Q: The target is a tyrosine-type recombinase/integrase from a Clostridia bacterium: MKVEPIRDRKKILAIKQNLKARSVRNYLLFSLGMNLGLRVSDLLSLKVKDVLDTDYIYLKEKKTNKPKKVKINKAAKEAVDFYFKKEKPYDPDQFLFRAERSGNQLNRIRVWEMMKEWCEEAGVKQKVGSHTFRKSWGFHARKQGEPIELIQKRFGHSSPSTTLLYIGIISEEIEDLEDRVCL

The starting minibinder is: NEDVEDFNLEQQLQYLMRRYMEYARMVQAGNVSEEEEEDLLSDMPAMMDMIMETLEDMAAEAAEAAAQQ

Predicted structure:
Amino acid sequence: MKVEPIRDRKKILAIKQNLKARSVRNYLLFSLGMNLGLRVSDLLSLKVKDVLDTDYIYLKEKKTNKPKKVKINKAAKEAVDFYFKKEKPYDPDQFLFRAERSGNQLNRIRVWEMMKEWCEEAGVKQKVGSHTFRKSWGFHARKQGEPIELIQKRFGHSSPSTTLLYIGIISEEIEDLEDRVCL
Amino acid sequence: NEDVEDFNLEQQLQYLMRRYMEYARMVQAGNVSEEEEEDLLSDMPAMMDMIMETLEDMAAEAAEAAAQQ
Repeated sequence: MKVEPIRDRKKILAIKQNLKARSVRNYLLFSLGMNLGLRVSDLLSLKVKDVLDTDYIYLKEKKTNKPKKVKINKAAKEAVDFYFKKEKPYDPDQFLFRAERSGNQLNRIRVWEMMKEWCEEAGVKQKVGSHTFRKSWGFHARKQGEPIELIQKRFGHSSPSTTLLYIGIISEEIEDLEDRVCL
Repeated sequence: NEDVEDFNLEQQLQYLMRRYMEYARMVQAGNVSEEEEEDLLSDMPAMMDMIMETLEDMAAEAAEAAAQQ
């Protein structure tokens, strides 16, 4: 069973609204996860200074060691602004996403557990995993009509077929094509 | 369920490895229902991805520490 994107925009909105009411950290985590297209490891490595008073995040990808510039879009910016309105982190060099008790960097296992909880509460039936954020970003980019080659480039995939399989859309696009080619 | 949130990289790796092997053993033994088998098998790819990512992070930390020497 493959990890799937969160496909339903209404369920994404419901998760955001529930988290906004319950946890400023988790609201920001989910909002940036869904809007930036980063691997979870890079998302969790962000520091307060990386998102403060900026329209772009500059990071070095852990997997590739290559610099990357990622735009903070309107939805991500709203979440960042809300976070800093509620939280006043005193050290710009501290991790943006911290474990609540220890203050240490939040880890991928906990993110995975929370994603499963959030998705279950919202009625998302698909299996979620560590790559759910990134897959969801690619899925919605493709569904809104973005060229697969741009998504491929953003993900660093060697072929478009790798990207289509990764975002869980190839079966649906083939089925749609089969319906449209009606002779 | 546990205080996973506070795990360091080594604890994360040990936890994931233990859980992955436990799931594999349960599936191989065939002592689980079809529904339980589906649940276990669906989680195993996500755990393997996290295992690989955790190993990559540990290697990066070791390389950085060596460069500081």

All structures here are computed rather than measured, as is every verdict on whether binding rises, falls or holds.

Predict the direction in which p.Glu53Ser + p.Asp57Glu in the binder shifts affinity.

A: Downward; affinity likely drops. In the binder's second helix, Glu53 forms a salt bridge with target Arg108 and a hydrogen bond with target His131, whereas the short serine only grazes them. Glu57 keeps its own bridge to Arg108 and adds target Lys62, but binder Thr54 loses its hydrogen bond to Arg108. The starting design remains the current lead.

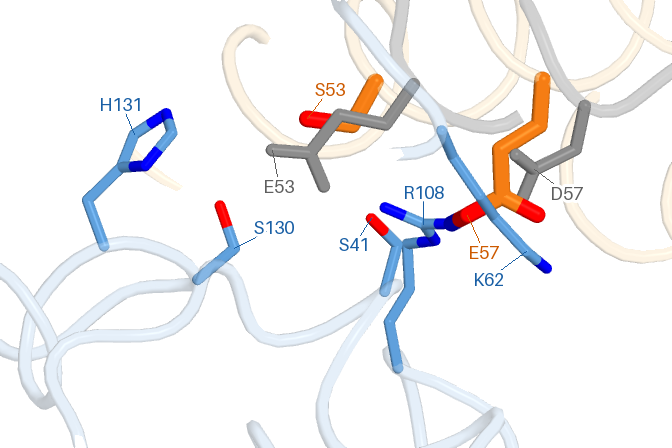
p.Glu53Ser + p.Asp57Glu near target Lys62, Arg108 and His131, with old side chains gray, new ones orange and target residues blue. These views use one predicted model apiece and draw its polar contacts as dashes; the text follows the consensus of the predictions, so the two can differ.

Q: Is p.Gln12Val + p.Tyr15Ser harmful or helpful?

A: Very harmful, apparently. Both original residues, in the binder's first helix, rest against target Ile109, and Gln12 also meets target Asn107. The variant cannot be placed reliably on the target. Smaller side chains may leave the hydrophobic isoleucine poorly covered.

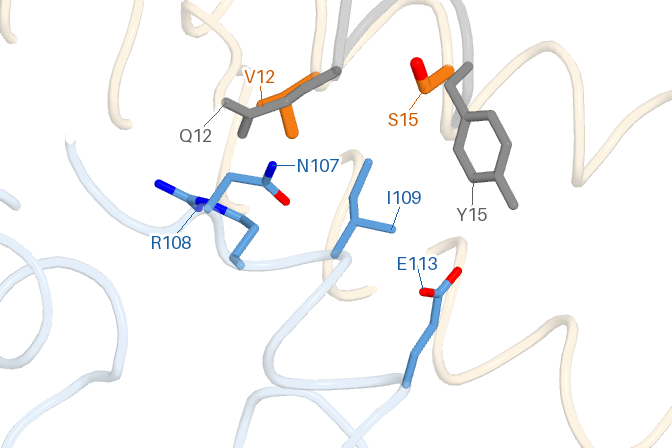
p.Gln12Val + p.Tyr15Ser near target Asn107, Ile109 and Glu113.

Q: Does p.Leu9Ile + p.Gln12Leu improve binding?

A: No, predicted binding worsens. In the first helix, Leu12 meets target Asn107 and Ile109 as glutamine does, while Ile9 gives up only a glancing contact with target Arg108. Binder Met50 slips off target Ser130, but the contacts offer no clear explanation.

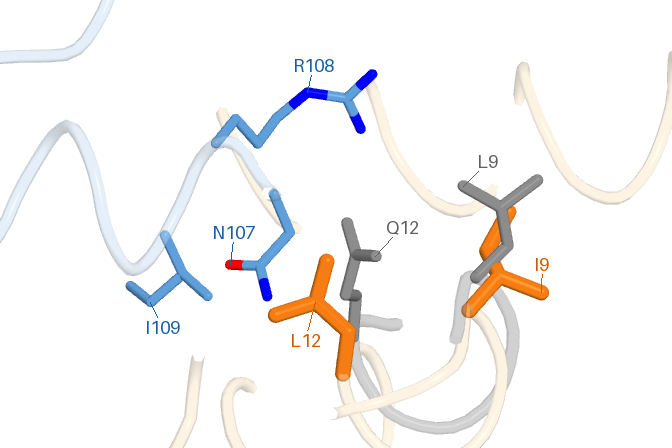
p.Leu9Ile + p.Gln12Leu near target Asn107, Arg108 and Ile109.

Q: Which way does p.Asp3Asn shift affinity?

A: Upward; affinity likely rises. Asp3, in the binder's N-terminal loop, forms a salt bridge with target Arg101, which the neutral asparagine merely brushes. Meanwhile, binder Asp6 settles against target Ser102 and gains a hydrogen bond to its backbone, perhaps a better arrangement for the loop. This variant becomes the current lead.

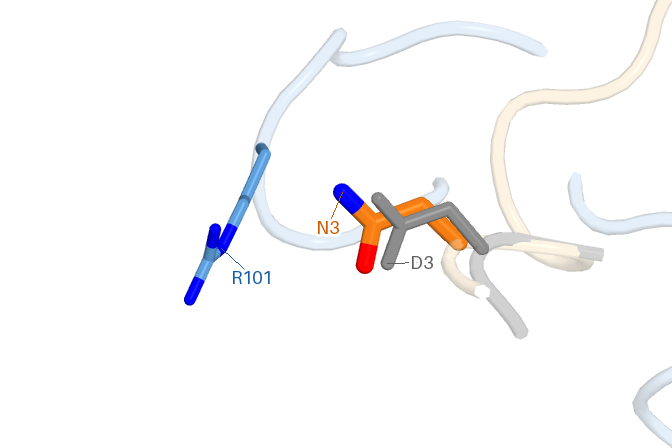
p.Asp3Asn beside target Arg101.

Q: Is p.Asp39Glu + p.Glu53Asn harmful or helpful?

A: Harmful, the prediction suggests. In the second helix, position 39 loses its faint contact with target Lys127, and Asn53 touches target Arg108 without the charge for a salt bridge. The current lead's hydrogen bond from Tyr15 to target Glu113 also disappears. Either substitution could be responsible.

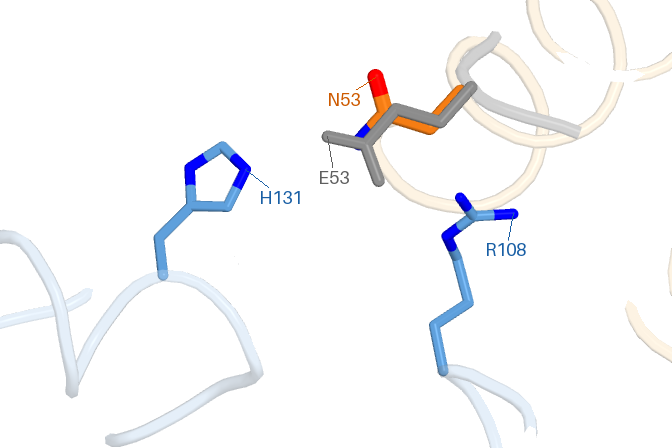
p.Glu53Asn near target Arg108 and His131.

Q: Does p.Pro45Ala + p.Glu53Ile improve binding?

A: No, it is predicted to be roughly neutral, and the current lead stays. Binder positions 53 and 57 both lose their salt bridges to target Arg108, though Ile53 still lies against it. Ala45 reaches target Met1, where proline has no lasting contact. Nonpolar packing may compensate, so the Glu53 bridge seems dispensable in this setting.

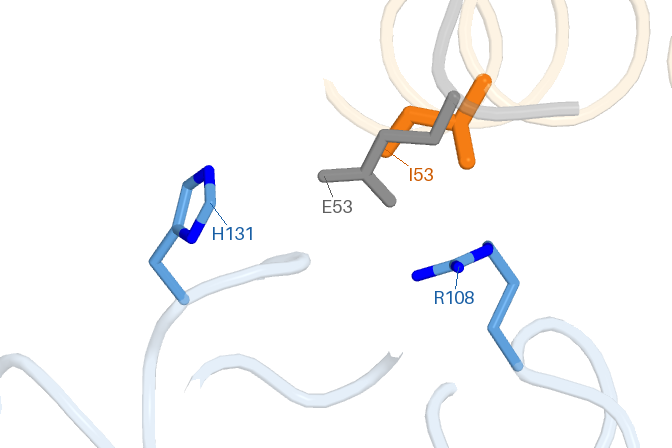
p.Glu53Ile near target Arg108 and His131.

Q: Predict the direction in which p.Tyr15Thr shifts affinity.

A: Sharply downward; affinity likely drops a long way. Tyrosine lays its ring on target Ile109 and hydrogen-bonds to target Glu113. Threonine keeps only the Ile109 contact, and binder Met50 loses its hold on that residue. A new salt bridge from binder Arg19 to Glu113 does not make up the difference. This lone substitution suggests that tyrosine's bulk and reach matter, consistent with the earlier serine variant.

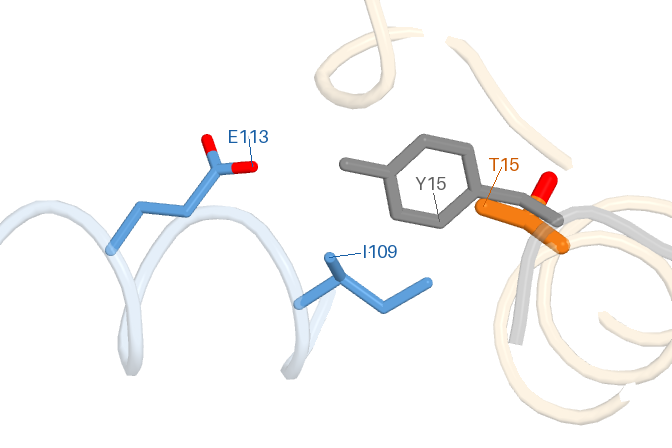
p.Tyr15Thr near target Ile109 and Glu113.

Q: Is p.Glu53Trp + p.Thr54Glu harmful or helpful?

A: Strongly harmful, apparently. In the current lead, Glu53 pairs with target Arg108 and Thr54 just skims it. The variant yields no trustworthy bound structure, so its contacts are unknown. Two larger side chains might crowd this spot.

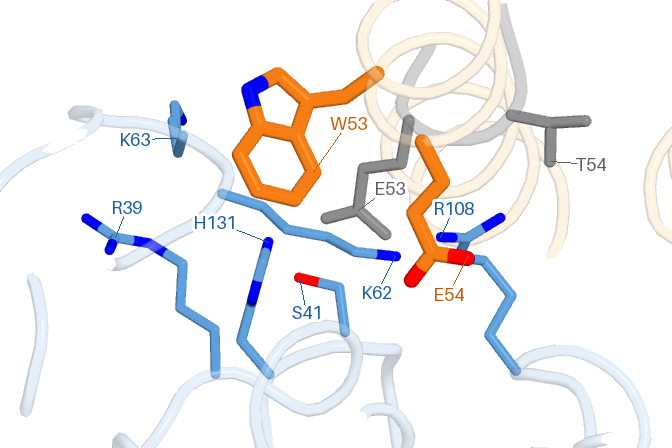
p.Glu53Trp + p.Thr54Glu, overlaid on the earlier design's pose, near target Lys62, Arg108 and His131.

Q: Does p.Glu5Trp + p.Glu53Gln improve binding?

A: No, it makes predicted binding far worse, with no dependable placement on the target. The binder's loop residue Glu5 bridges target Arg25 and Arg110, nestles against Ala99 and Leu106, and hydrogen-bonds to the backbone of Glu100. Bulky, uncharged tryptophan is a poor chemical match for that site. It is the likelier culprit, although Gln53 also removes a charge facing target Arg108.

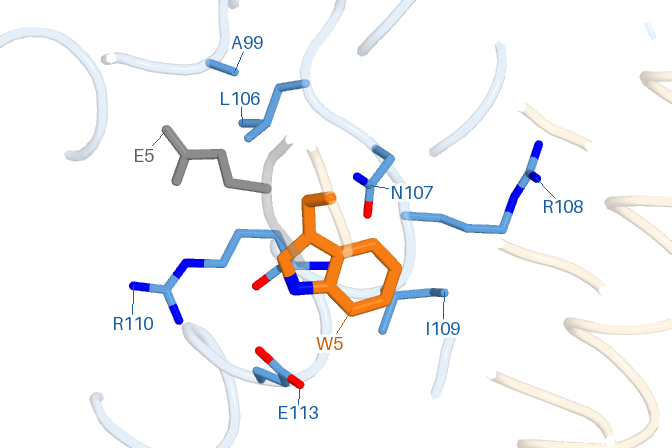
p.Glu5Trp, overlaid on the earlier design's pose, near target Ala99, Leu106, Asn107 and Arg110.

Q: Which way does p.Asp6Phe + p.Asp43Ala shift affinity?

A: Downward; affinity likely falls. Phe6 leans on target Arg101 and Ser102 but cannot replace aspartate's hydrogen bonds to Ser102. In the second helix, Ala43 still touches target Trp112 but forfeits salt bridges to target Lys116 and Lys127. Both losses plausibly contribute.

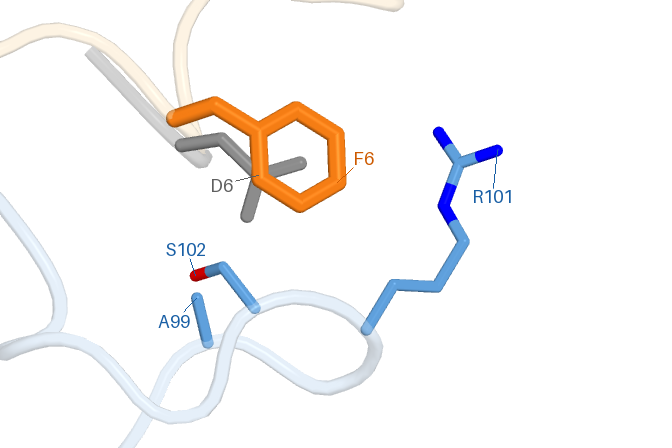
p.Asp6Phe near target Ala99, Arg101 and Ser102.

Q: Is p.Asp39Asn + p.Ser42Ala harmful or helpful?

A: Helpful, apparently, and both substitutions join the current lead. Asn39 hydrogen-bonds to target Lys127, which aspartate scarcely reaches. Ala42 rests against the same lysine as serine does, and alanine generally favors a helix. The new bond, a steadier helix or both could account for the gain.

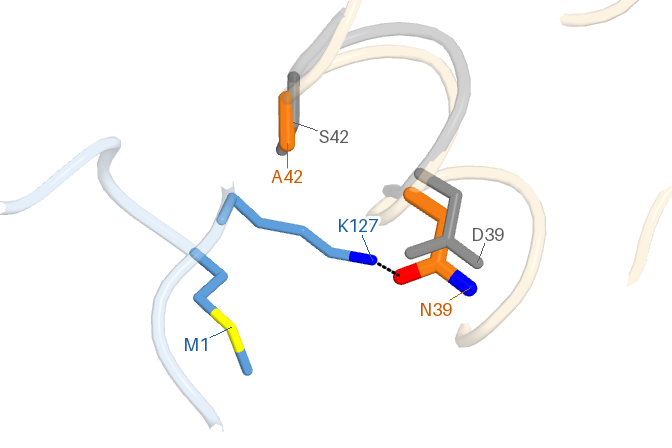
p.Asp39Asn + p.Ser42Ala near target Met1 and Lys127.

Q: Does p.Asp6Thr + p.Met50Thr improve binding?

A: No, predicted binding is much worse, and no convincing complex emerges. In the current lead, Asp6 hydrogen-bonds to target Ser102, while Met50 stretches from the second helix across target Arg108, Ile109 and Trp112. Short, branched threonine probably cannot fill methionine's space, though the loop substitution may matter too.

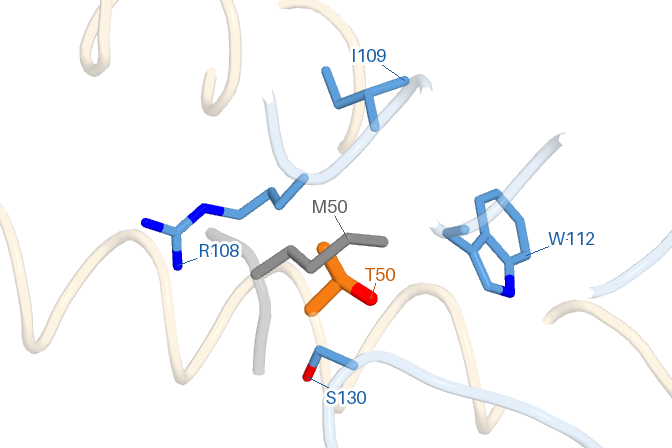
p.Met50Thr near target Arg108, Ile109, Trp112 and Ser130.

Q: Predict the direction in which p.Met50Asn + p.Glu53Asp shifts affinity.

A: Downward; affinity likely weakens. Asp53 keeps the salt bridge to target Arg108 and adds a hydrogen bond to target His131. Asn50 hydrogen-bonds to target Ser130 but abandons target Ile109 and Trp112, and binder Tyr15 and Asn39 lose their hydrogen bonds. The new polar contacts seem a poor trade for these losses.

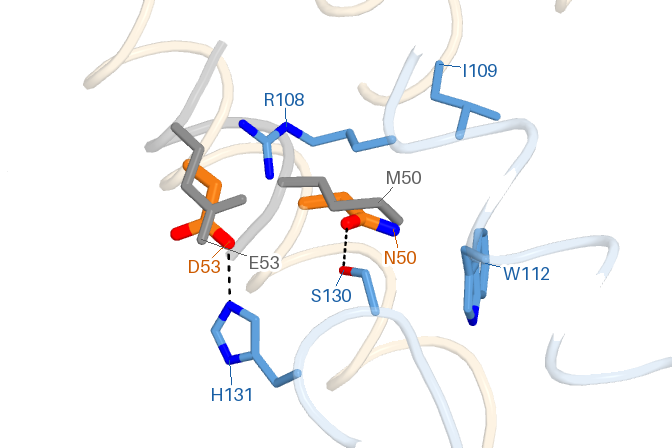
p.Met50Asn + p.Glu53Asp near target Arg108, Ile109, Trp112, Ser130 and His131.

Q: Is p.Pro45Gln + p.Met52Pro harmful or helpful?

A: Helpful, by prediction, making this the current lead. Neither position has a lasting target contact before or after. Elsewhere, binder Val4 gains packing against target Arg110 and Glu113, and Met50 against target Ser130, while binder Asp49 loses a hydrogen bond to that serine. Proline tends to bend helices, so moving it may reshape the second helix, but the contacts do not establish that.

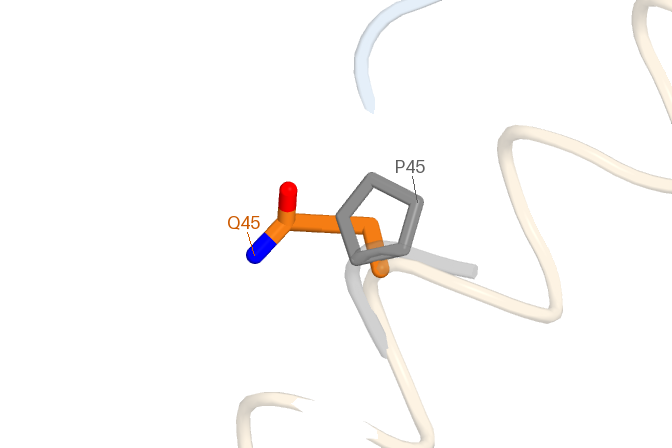
p.Pro45Gln, with no target residue close enough to be drawn.

Q: Does p.Ala42Ser + p.Asp43Glu improve binding?

A: No, it is expected to weaken binding. Ser42 still meets target Lys127, and Glu43 preserves both the contact with target Trp112 and the salt bridge to target Lys116. Binder Ala46 comes away from target Gly129, hinting at a looser fit, but the cause is unclear.

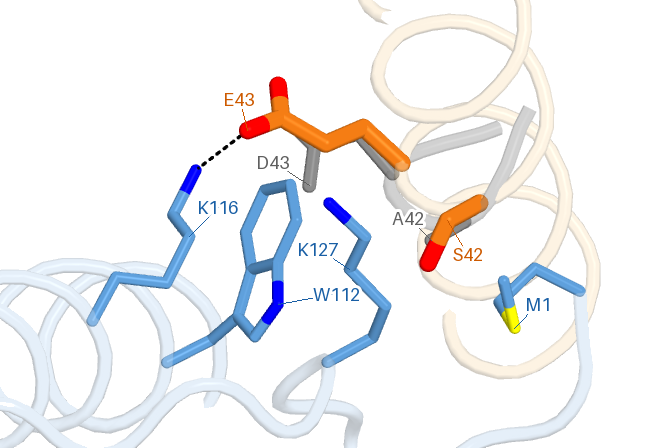
p.Ala42Ser + p.Asp43Glu near target Trp112, Lys116 and Lys127.

Q: Which design comes out best overall?

A: The one carrying p.Asp3Asn + p.Asp39Asn + p.Ser42Ala + p.Pro45Gln + p.Met52Pro. It is predicted to bind far better than the start, with a confidently modelled interface: NENVEDFNLEQQLQYLMRRYMEYARMVQAGNVSEEEEENLLADMQAMMDMIPETLEDMAAEAAEAAAQQ

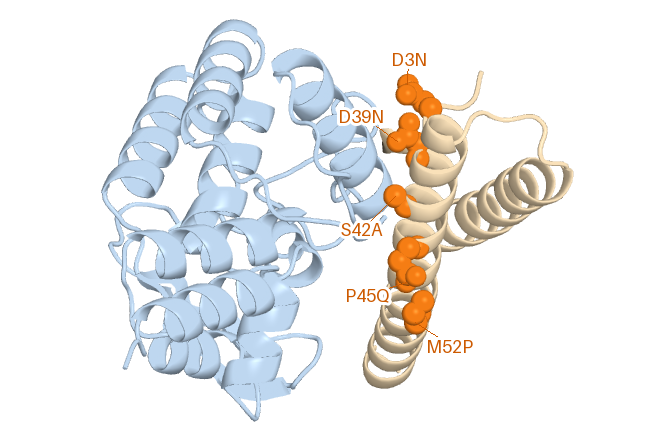
The whole final complex, with the target pale blue, the binder pale orange and side chains that differ from the start as orange spheres.

Q: What does this target want from a binder?

A: The predictions favor a well-covered hydrophobic center. Binder Val4, Gln12, Tyr15 and Leu16 surround target Ile109, while Ala46 and Met47 lie on target Trp112, and the long, flexible Met50 spans both. Tyr15, whose hydroxyl also reaches target Glu113, has the clearest individual support.

Around that center, they favor acidic side chains facing the target's basic ones: Glu5 at Arg25 and Arg110, Asp43 at Lys116, and Glu53 and Asp57 at Arg108. Binder Asp6 supplies hydrogen bonds to target Ser102. Charge is not needed everywhere, since neutral asparagine is favored at binder position 3, Asn39 with Ala42 suits target Lys127, and isoleucine at 53 is tolerated alongside Ala45. Gln45 with Pro52 is favored too, apparently indirectly.

The predictions argue against shrinking binder residue 15 and, on the weaker evidence of paired substitutions, against short polar residues at 50, replacing Asp6, or tryptophan at 5 or 53.